Designing a minibinder for an anaerobic ribonucleoside-triphosphate reductase-activating protein

The target is the anaerobic ribonucleoside-triphosphate reductase-activating protein from Clostridia.

Target sequence: MKVKVGGFDDLNTGDALGKVAFSIFFQGCRRRCPGCHNPELQPFEGGREIDAQEIIDRIWRNRDWYEAVVFVGGEPLEQPKALEHLLKFIRGTNIEAWLYTGYSPGEIPEPIAALCDVIVAGEYRDDLKTGGFPASSNQVIIRKERPN

Starting binder sequence: NYRERRRRELLYIARPVSKRLKRNHPDWKEKQDEFEKFLFGLVPDDEELKEKIKQVLDEVAEMTPEELNEN

Structure prediction before any mutation:
């Protein structure tokens, strides 16, 4: 299954509130939020197309380091099949799945929402920026417990 | 952009990441070489940065449990 990405952050502590994280930057977003943190990820013609298995192998090879995988970018929900495929892999591990999306909570497909441990939902609003987490105060943080 | 910044920032996060991993892995002595190889793979063309990263990892390896919990 192919997915278009702008790139990865193989190691950070910023994208999951201090957890050691691997971040996946999805390419493409229909929104043009003023002050967008990743304007280079807005064009759907940008980035590179890779097999989702390459991402899975990269996470699995380094799984001892990661406490979270972060789905961010552009807009991960513009590629819902690839997103769900990757989320299903993460669900089989002890690694947390974090989703950042410009969609509101009610706009997120339930199969995808059910696979996430943390969702930060809502478009970025520069006029409501916090300087921290969430990036703007209009965004909603949804925390879930894994079933079973 | 985020790719270039992440490479330059790797040295700054290496200490807090390695401290966190050491706290979470009872057998960190056995895993440190694997983690070092992982970090070096992120900056394969920068031998000066690799040496600085190695110095950080060696320092964390010598930390006491009390030191691991400091800021």
């Amino acid at each position: 299954m192919k997915v278009k990405v702008g790139g990865f952050d193989d190691l950070n502590t910023g994208d999951a509130l201090g957890k050691v994280a691997f971040s996946i930057f999805f390419q493409g977003c229909r929104r043009r939020c003023p002050g967008c943190h990743n304007p280079e990820l807005q064009p759907f013609e940008g980035g590179r197309e890779i097999d989702a298995q390459e991402i899975i192998d990269r996470i699995w090879r380094n799984r001892d380091w990661y406490e979270a995988v972060v789905f961010v970018g552009g807009e991960p929900l513009e590629q819902p099949k690839a997103l769900e495929h990757l989320l299903k892999f993460i669900r089989g591990t002890n690694i947390e799945a974090w989703l950042y999306t410009g969609y509101s909570p009610g706009e997120i497909p339930e199969p995808i929402a059910a696979l996430c441990d943390v969702i930060v939902a809502g478009e970025y609003r520069d006029d409501l920026k916090t300087g921290g987490f969430p990036a703007s105060s209009n965004q909603v943080i949804i925390r879930k417990e894994r079933p079973n | 952009n985020y790719r270039e910044r992440r490479r330059r920032e790797l040295l700054y996060i290496a200490r807090p990441v390695s401290k966190r991993l050491k706290r979470n892995h009872p057998d960190w002595k056995e895993k440190q070489d694997e983690f070092e190889k992982f970090l070096f793979g992120l900056v394969p063309d920068d031998e000066e940065l690799k040496e600085k990263i190695k110095q950080v990892l060696d320092e964390v390896a010598e930390m006491t449990p009390e030191e691991l919990n400091e800021n």

All structures and binding effects here come from computation, not measurement.

1. The starting binder is the incumbent, the best design so far. Its Phe38, in helix 2, rests against target Leu11, Asn62, Trp65 and Tyr66. Should we worry that Phe38Tyr might wreck binding? Yes, binding is predicted to worsen. Tyrosine hydrogen-bonds to target Asp10 and keeps Leu11 and Trp65, but the binder shifts and its Lys31 loses a salt bridge to target Asp64. The hydroxyl probably cannot fit without disturbing the surrounding packing.

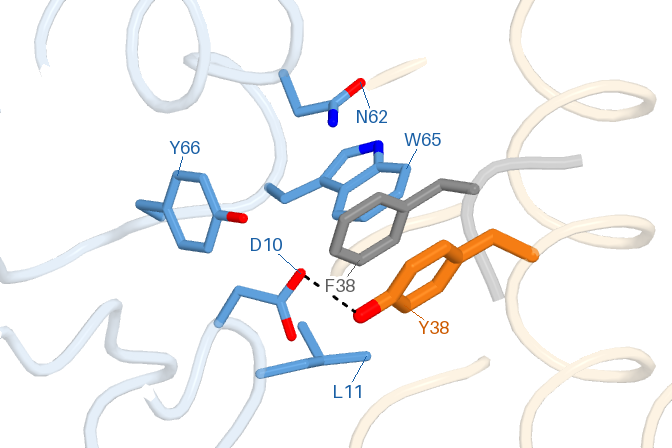
Phe38Tyr, with the old side chain in gray, the new one in orange, and target Asp10, Leu11, Asn62, Trp65 and Tyr66 in blue. These views use one predicted model apiece and draw its polar contacts as dashes; the discussion ignores those that don't recur across predictions.

2. Does Phe38Met, at that same spot, make the binder stickier? No, it is predicted to be far less sticky. Methionine reaches target Asp10, Leu11 and Trp65 but misses Asn62 and Tyr66, and the binder again shifts. A greasy but flexible chain seems a poor substitute for a flat, rigid ring.

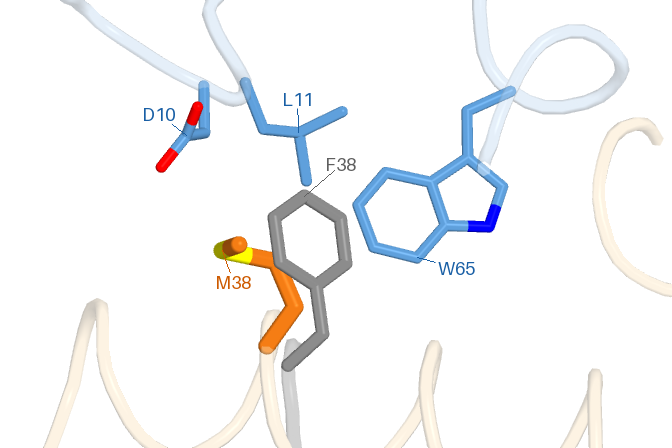
Phe38Met near target Asp10, Leu11 and Trp65, with the old binder overlaid on the new pose.

3. Binder Tyr2, in helix 1, hydrogen-bonds to the backbone of target Gly6 and touches Gly7, Phe25, Glu40 and Leu41. Would Tyr2Phe bind more weakly or more strongly? Probably neither; the predictions are roughly equal. Phenylalanine keeps most of the packing but gives up Glu40 and the hydrogen bond, suggesting that the hydroxyl adds little.

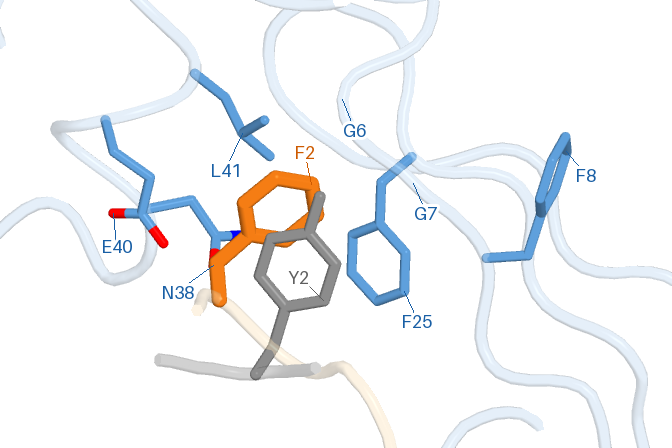
Tyr2Phe near target Gly6, Gly7, Phe25, Glu40 and Leu41.

4. Binder Arg20, in helix 1, forms a salt bridge with target Glu67 while lying near the like-charged Lys19. Is it fair to say that Arg20Leu outperforms the incumbent? No, it underperforms in the prediction. Leucine touches target Val20 and removes the like-charge pairing, but the lost salt bridge apparently matters more.

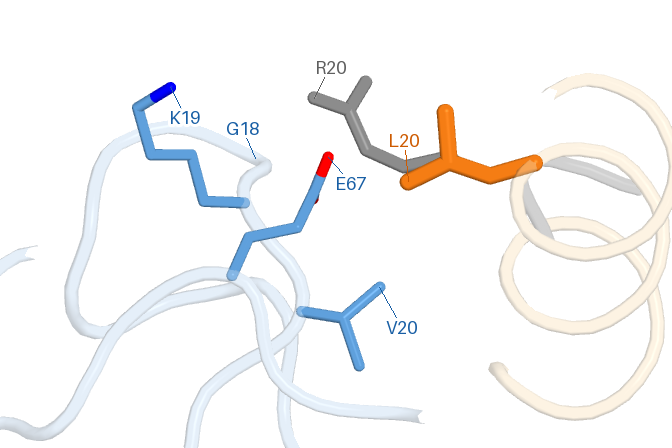
Arg20Leu near target Lys19, Val20 and Glu67.

5. Does Phe38Ser, replacing the binder ring that meets target Leu11, Asn62, Trp65 and Tyr66, leave binding unchanged? No, predicted binding falls steeply. Serine touches only Trp65, the binder shifts, and the salt bridges from binder Arg20 and Lys31 disappear. Together with the tyrosine and methionine results, this suggests that phenylalanine's size and shape help seat the whole interface.

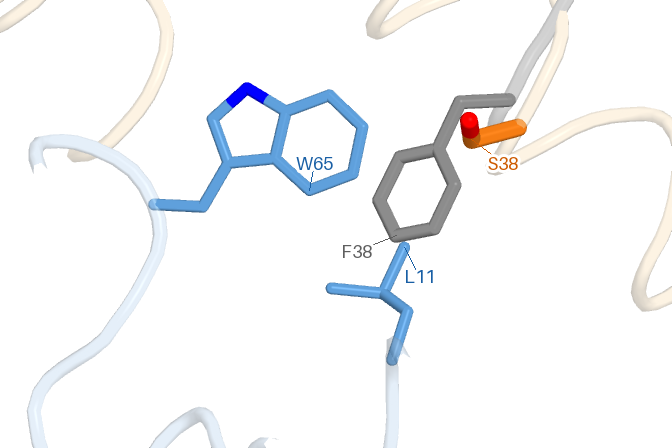
Phe38Ser near target Leu11 and Trp65, with the old binder overlaid on the new pose.

6. Binder Leu21, in helix 1, lies against target Trp65. Is Leu21Glu an improvement or a regression? A large predicted regression. Glutamate still touches Trp65, but binder Phe38 loses target Leu11, and binder Glu34 loses Trp65. The likely cost is a charge placed where nonpolar packing is needed.

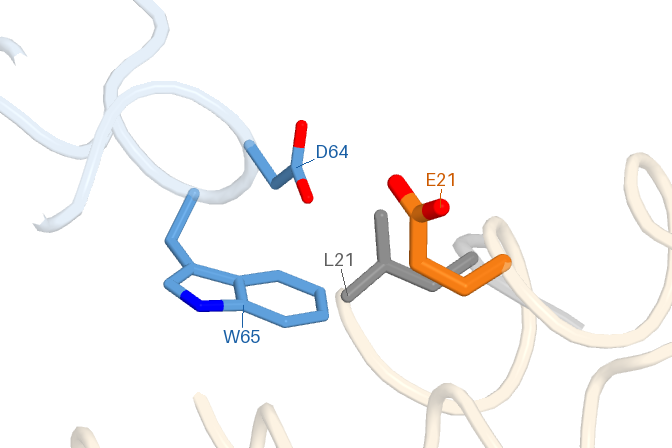
Leu21Glu near target Asp64 and Trp65, with the old binder overlaid on the new pose.

7. Binder Lys31, in helix 2, makes a salt bridge with target Asp64 and leans on Trp65. Is there reason to fear that Lys31Tyr will harm binding? Yes, binding is expected to weaken. Tyrosine touches Asp64 but has no charge to pair with it, and both this position and binder Leu21 lose Trp65. The acidic partner seems to favor a positive side chain.

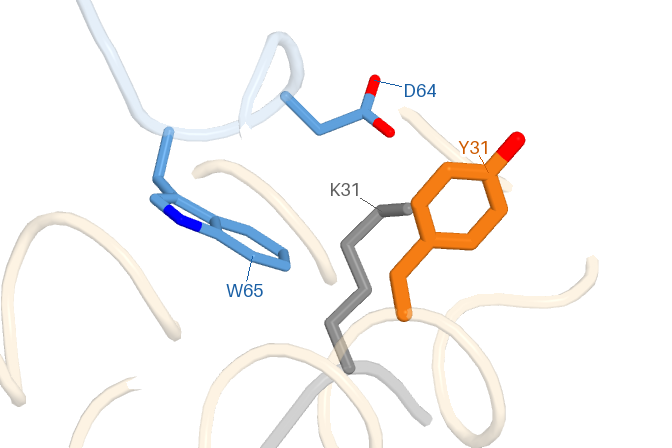
Lys31Tyr near target Asp64 and Trp65.

8. Binder Arg7, in helix 1, has no lasting contact with the target. Does Arg7Lys make the binder stickier? No, it is modelled as about equally sticky. Lysine keeps the charge and also stays clear of the target, so the interface probably hardly notices.

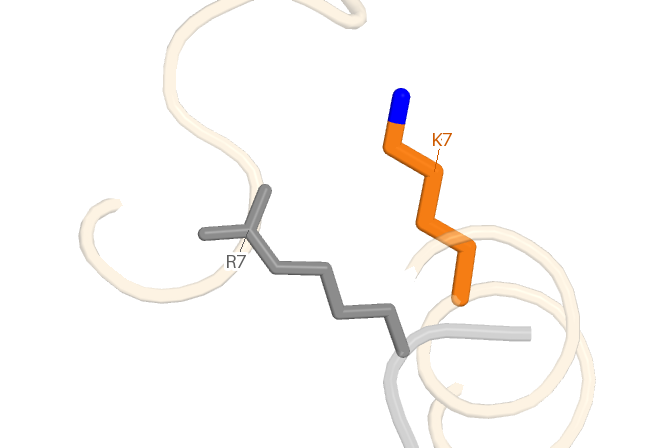
Arg7Lys, with no target residue close enough to draw.

9. Binder Tyr2 still sits against target Gly6, Gly7, Phe25, Glu40 and Leu41. Would Tyr2Arg bind more weakly or more strongly? More strongly, the prediction says, and it becomes the incumbent. Arginine makes no steady target contact, while binder Glu9 comes to touch target Thr13. The contacts do not clearly explain the gain, but the aromatic packing shared by tyrosine and phenylalanine appears dispensable.

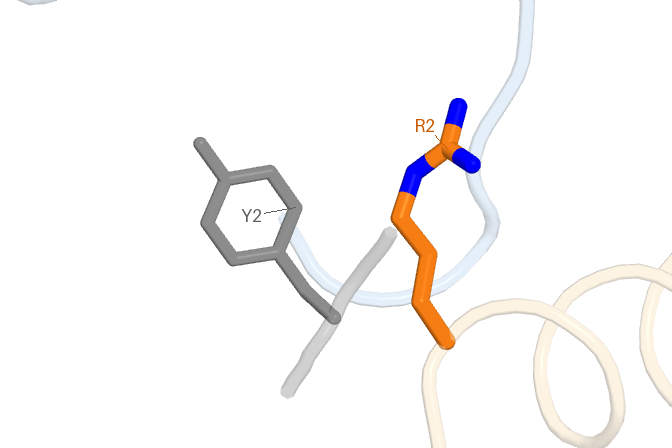
Tyr2Arg, with the old binder overlaid on the new pose and no target residue close enough to draw.

10. Binder Phe35, in helix 2, presses on target Trp65. Can we say that Phe35Met outperforms the incumbent, which now carries Arg2? No, it is predicted to underperform. Methionine still meets Trp65, but binder Arg20 loses a hydrogen bond to the backbone of target Asp64, and binder Glu9 and Leu10 lose target Thr13 and Leu11, respectively. A flexible, unbranched chain may brace this region less well.

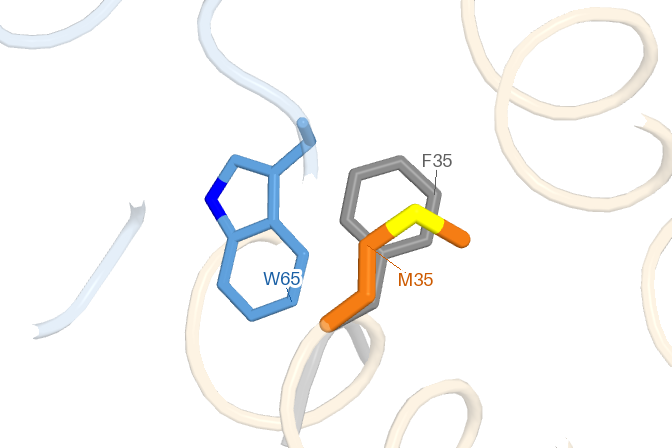
Phe35Met beside target Trp65.

11. Binder Arg8, in helix 1, makes no consistent target contact. Does Arg8Ala leave binding unchanged? Yes, it is essentially unchanged in the model. Alanine makes no contact either, so the long, charged side chain seems unnecessary here.

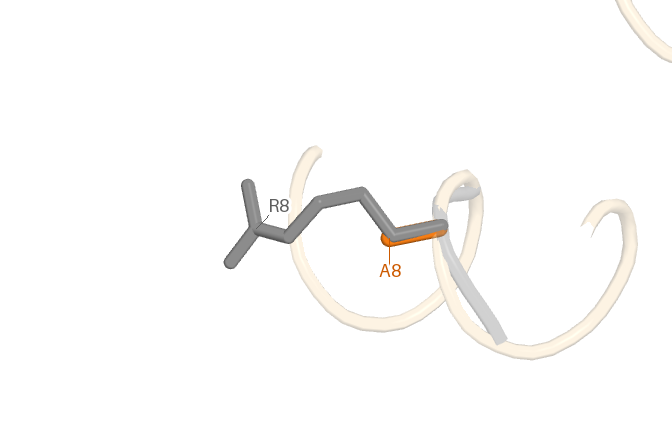
Arg8Ala, with no target residue close enough to draw.

12. Binder Pro16 sits within helix 1, without steady target contact. Is Pro16Ala an improvement or a regression? A predicted improvement, and it joins Arg2 in the new incumbent. Alanine itself stays off the target, but binder Tyr12 and Ile13 now meet target Thr13, and Ile13 also reaches Asn12, while binder Glu9 and Leu10 give up some packing. Proline lacks the backbone hydrogen that helices use for bonding, so removing it may let helix 1 settle better against this target loop.

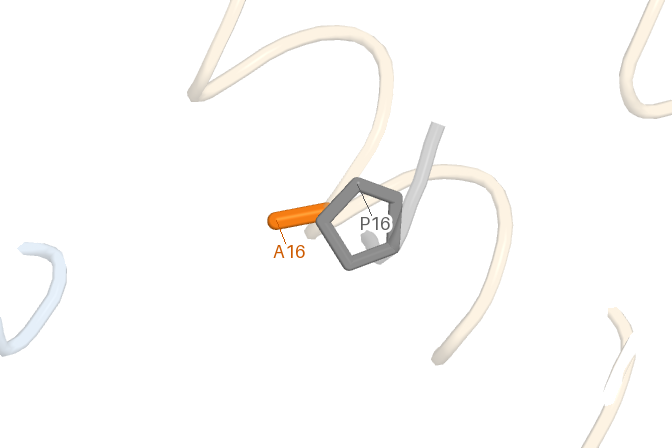
Pro16Ala, with no target residue close enough to draw.

13. Binder Lys52, in helix 3, has no regular contact with the target. Should we worry that Lys52Arg might spoil binding? No, it is predicted to leave binding about where it was. Arginine keeps the charge and also finds no target partner, which probably explains the indifference.

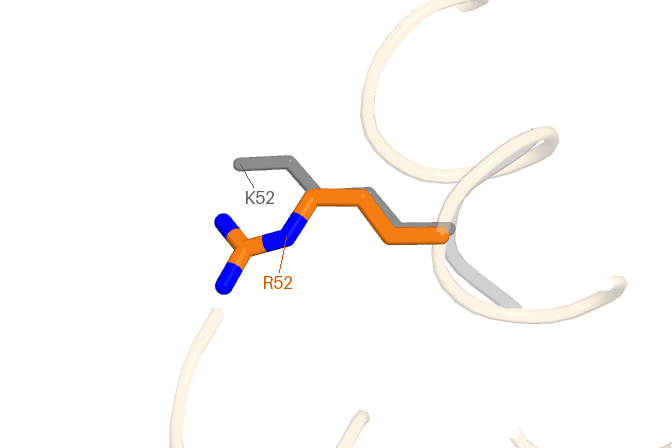
Lys52Arg, with no target residue close enough to draw.

14. Binder Phe35 continues to rest on target Trp65. Does Phe35Leu make the binder stickier? No, the two are computed to be about equally sticky, so phenylalanine stays. Leucine keeps the Trp65 contact; binder Glu34 gains that residue too, while binder Leu42 loses target Asp10. A ring seems optional here, and branched leucine may fit better than methionine, although they were tried on different incumbents.

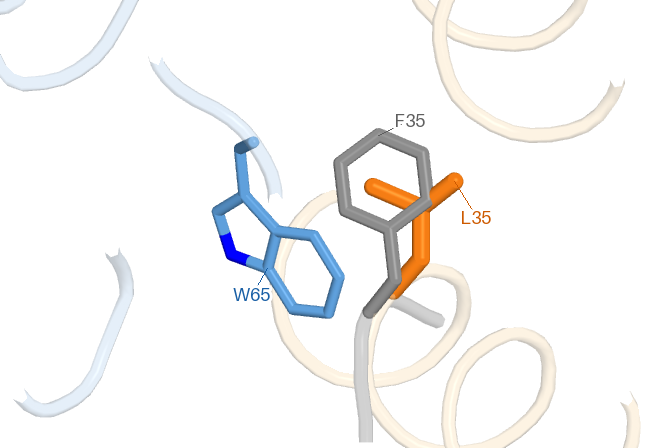
Phe35Leu beside target Trp65.

15. Binder Glu9, in helix 1, now touches target Asn12 and hydrogen-bonds to both the backbone and side chain of Thr13. Would Glu9Arg bind more weakly or more strongly? More weakly, according to the prediction. Arginine finds no steady contact, and binder Arg6, Tyr12 and Ile13 also lose contacts with that loop. Glutamate accepts hydrogen bonds whereas arginine's side chain donates them, which probably makes it a poor match.

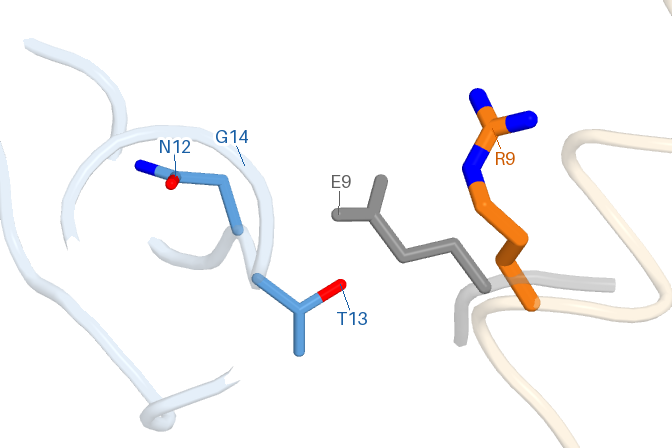
Glu9Arg near target Asn12, Thr13 and Gly14.

16. In the incumbent, binder Leu21 lies against target Asp64. Is it true that Leu21Lys outperforms it? No, predicted binding is far worse. Lysine touches Asp64 and hydrogen-bonds to its backbone, but forms no salt bridge, and binder Lys31 loses its packing against Asp64. Since both charges fare badly here, the position probably needs a nonpolar side chain despite its acidic neighbor.

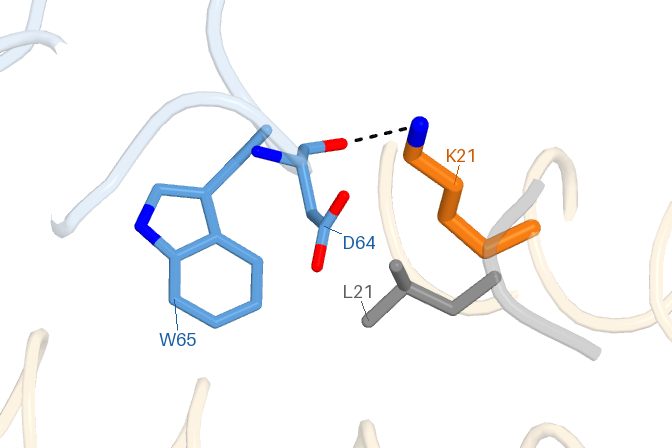
Leu21Lys near target Asp64 and Trp65.

17. Binder Glu34, in helix 2, only grazes target Trp65. Does Glu34Asp leave binding unchanged? Yes, the prediction is about the same, and glutamate stays. The shorter aspartate settles against Trp65 with the same charge, but this contact seems to count for little.

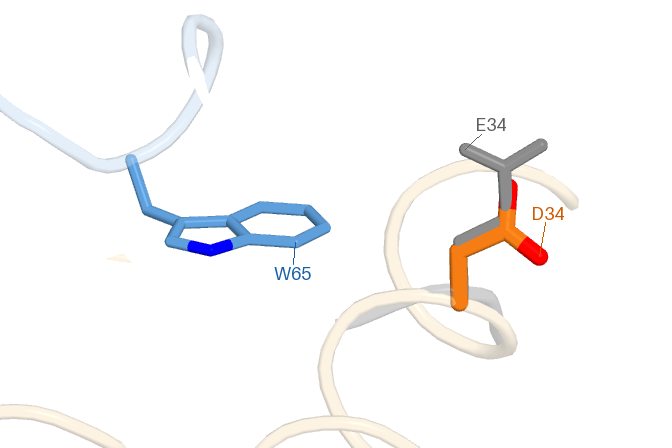
Glu34Asp beside target Trp65.

The best design overall carries Tyr2Arg and Pro16Ala. It is predicted to bind far better than the starting binder, and its interface is modelled with confidence.

Final binder sequence: NRRERRRRELLYIARAVSKRLKRNHPDWKEKQDEFEKFLFGLVPDDEELKEKIKQVLDEVAEMTPEELNEN

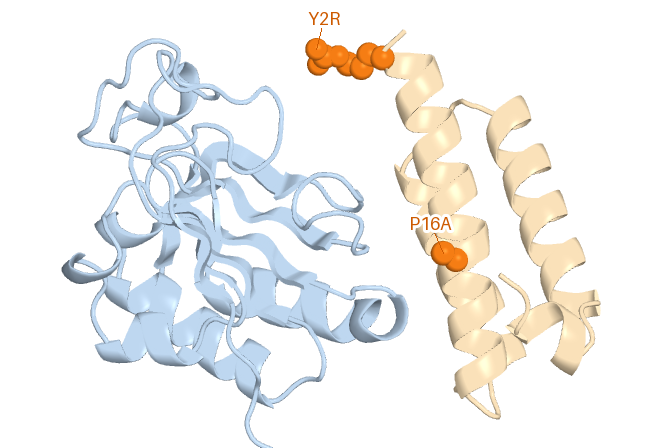
The final complex, with the target in pale blue, the binder in pale orange and the side chains that differ from the start as orange spheres.

The predictions favor a binder that covers the target's Leu11, Val20 and Trp65 with nonpolar side chains and surrounds them with matched polar contacts. Binder position 38 prefers phenylalanine, position 35 takes phenylalanine or leucine, and position 21 favors leucine over either charge. Binder Ile13, Val17 and Leu42 complete this packing, though they were never varied. Positive side chains at binder positions 20 and 31 pair with target Glu67 and Asp64, and glutamate at position 9 hydrogen-bonds to target Thr13.

Away from direct contact, the predictions favor alanine over proline at binder position 16 and arginine over an aromatic ring at position 2, while positions 7, 8, 34 and 52 tolerate the replacements tried. They argue against charging position 21, reshaping Phe38, putting methionine at 35, reversing the charge at 9, or trading either salt bridge for an uncharged contact.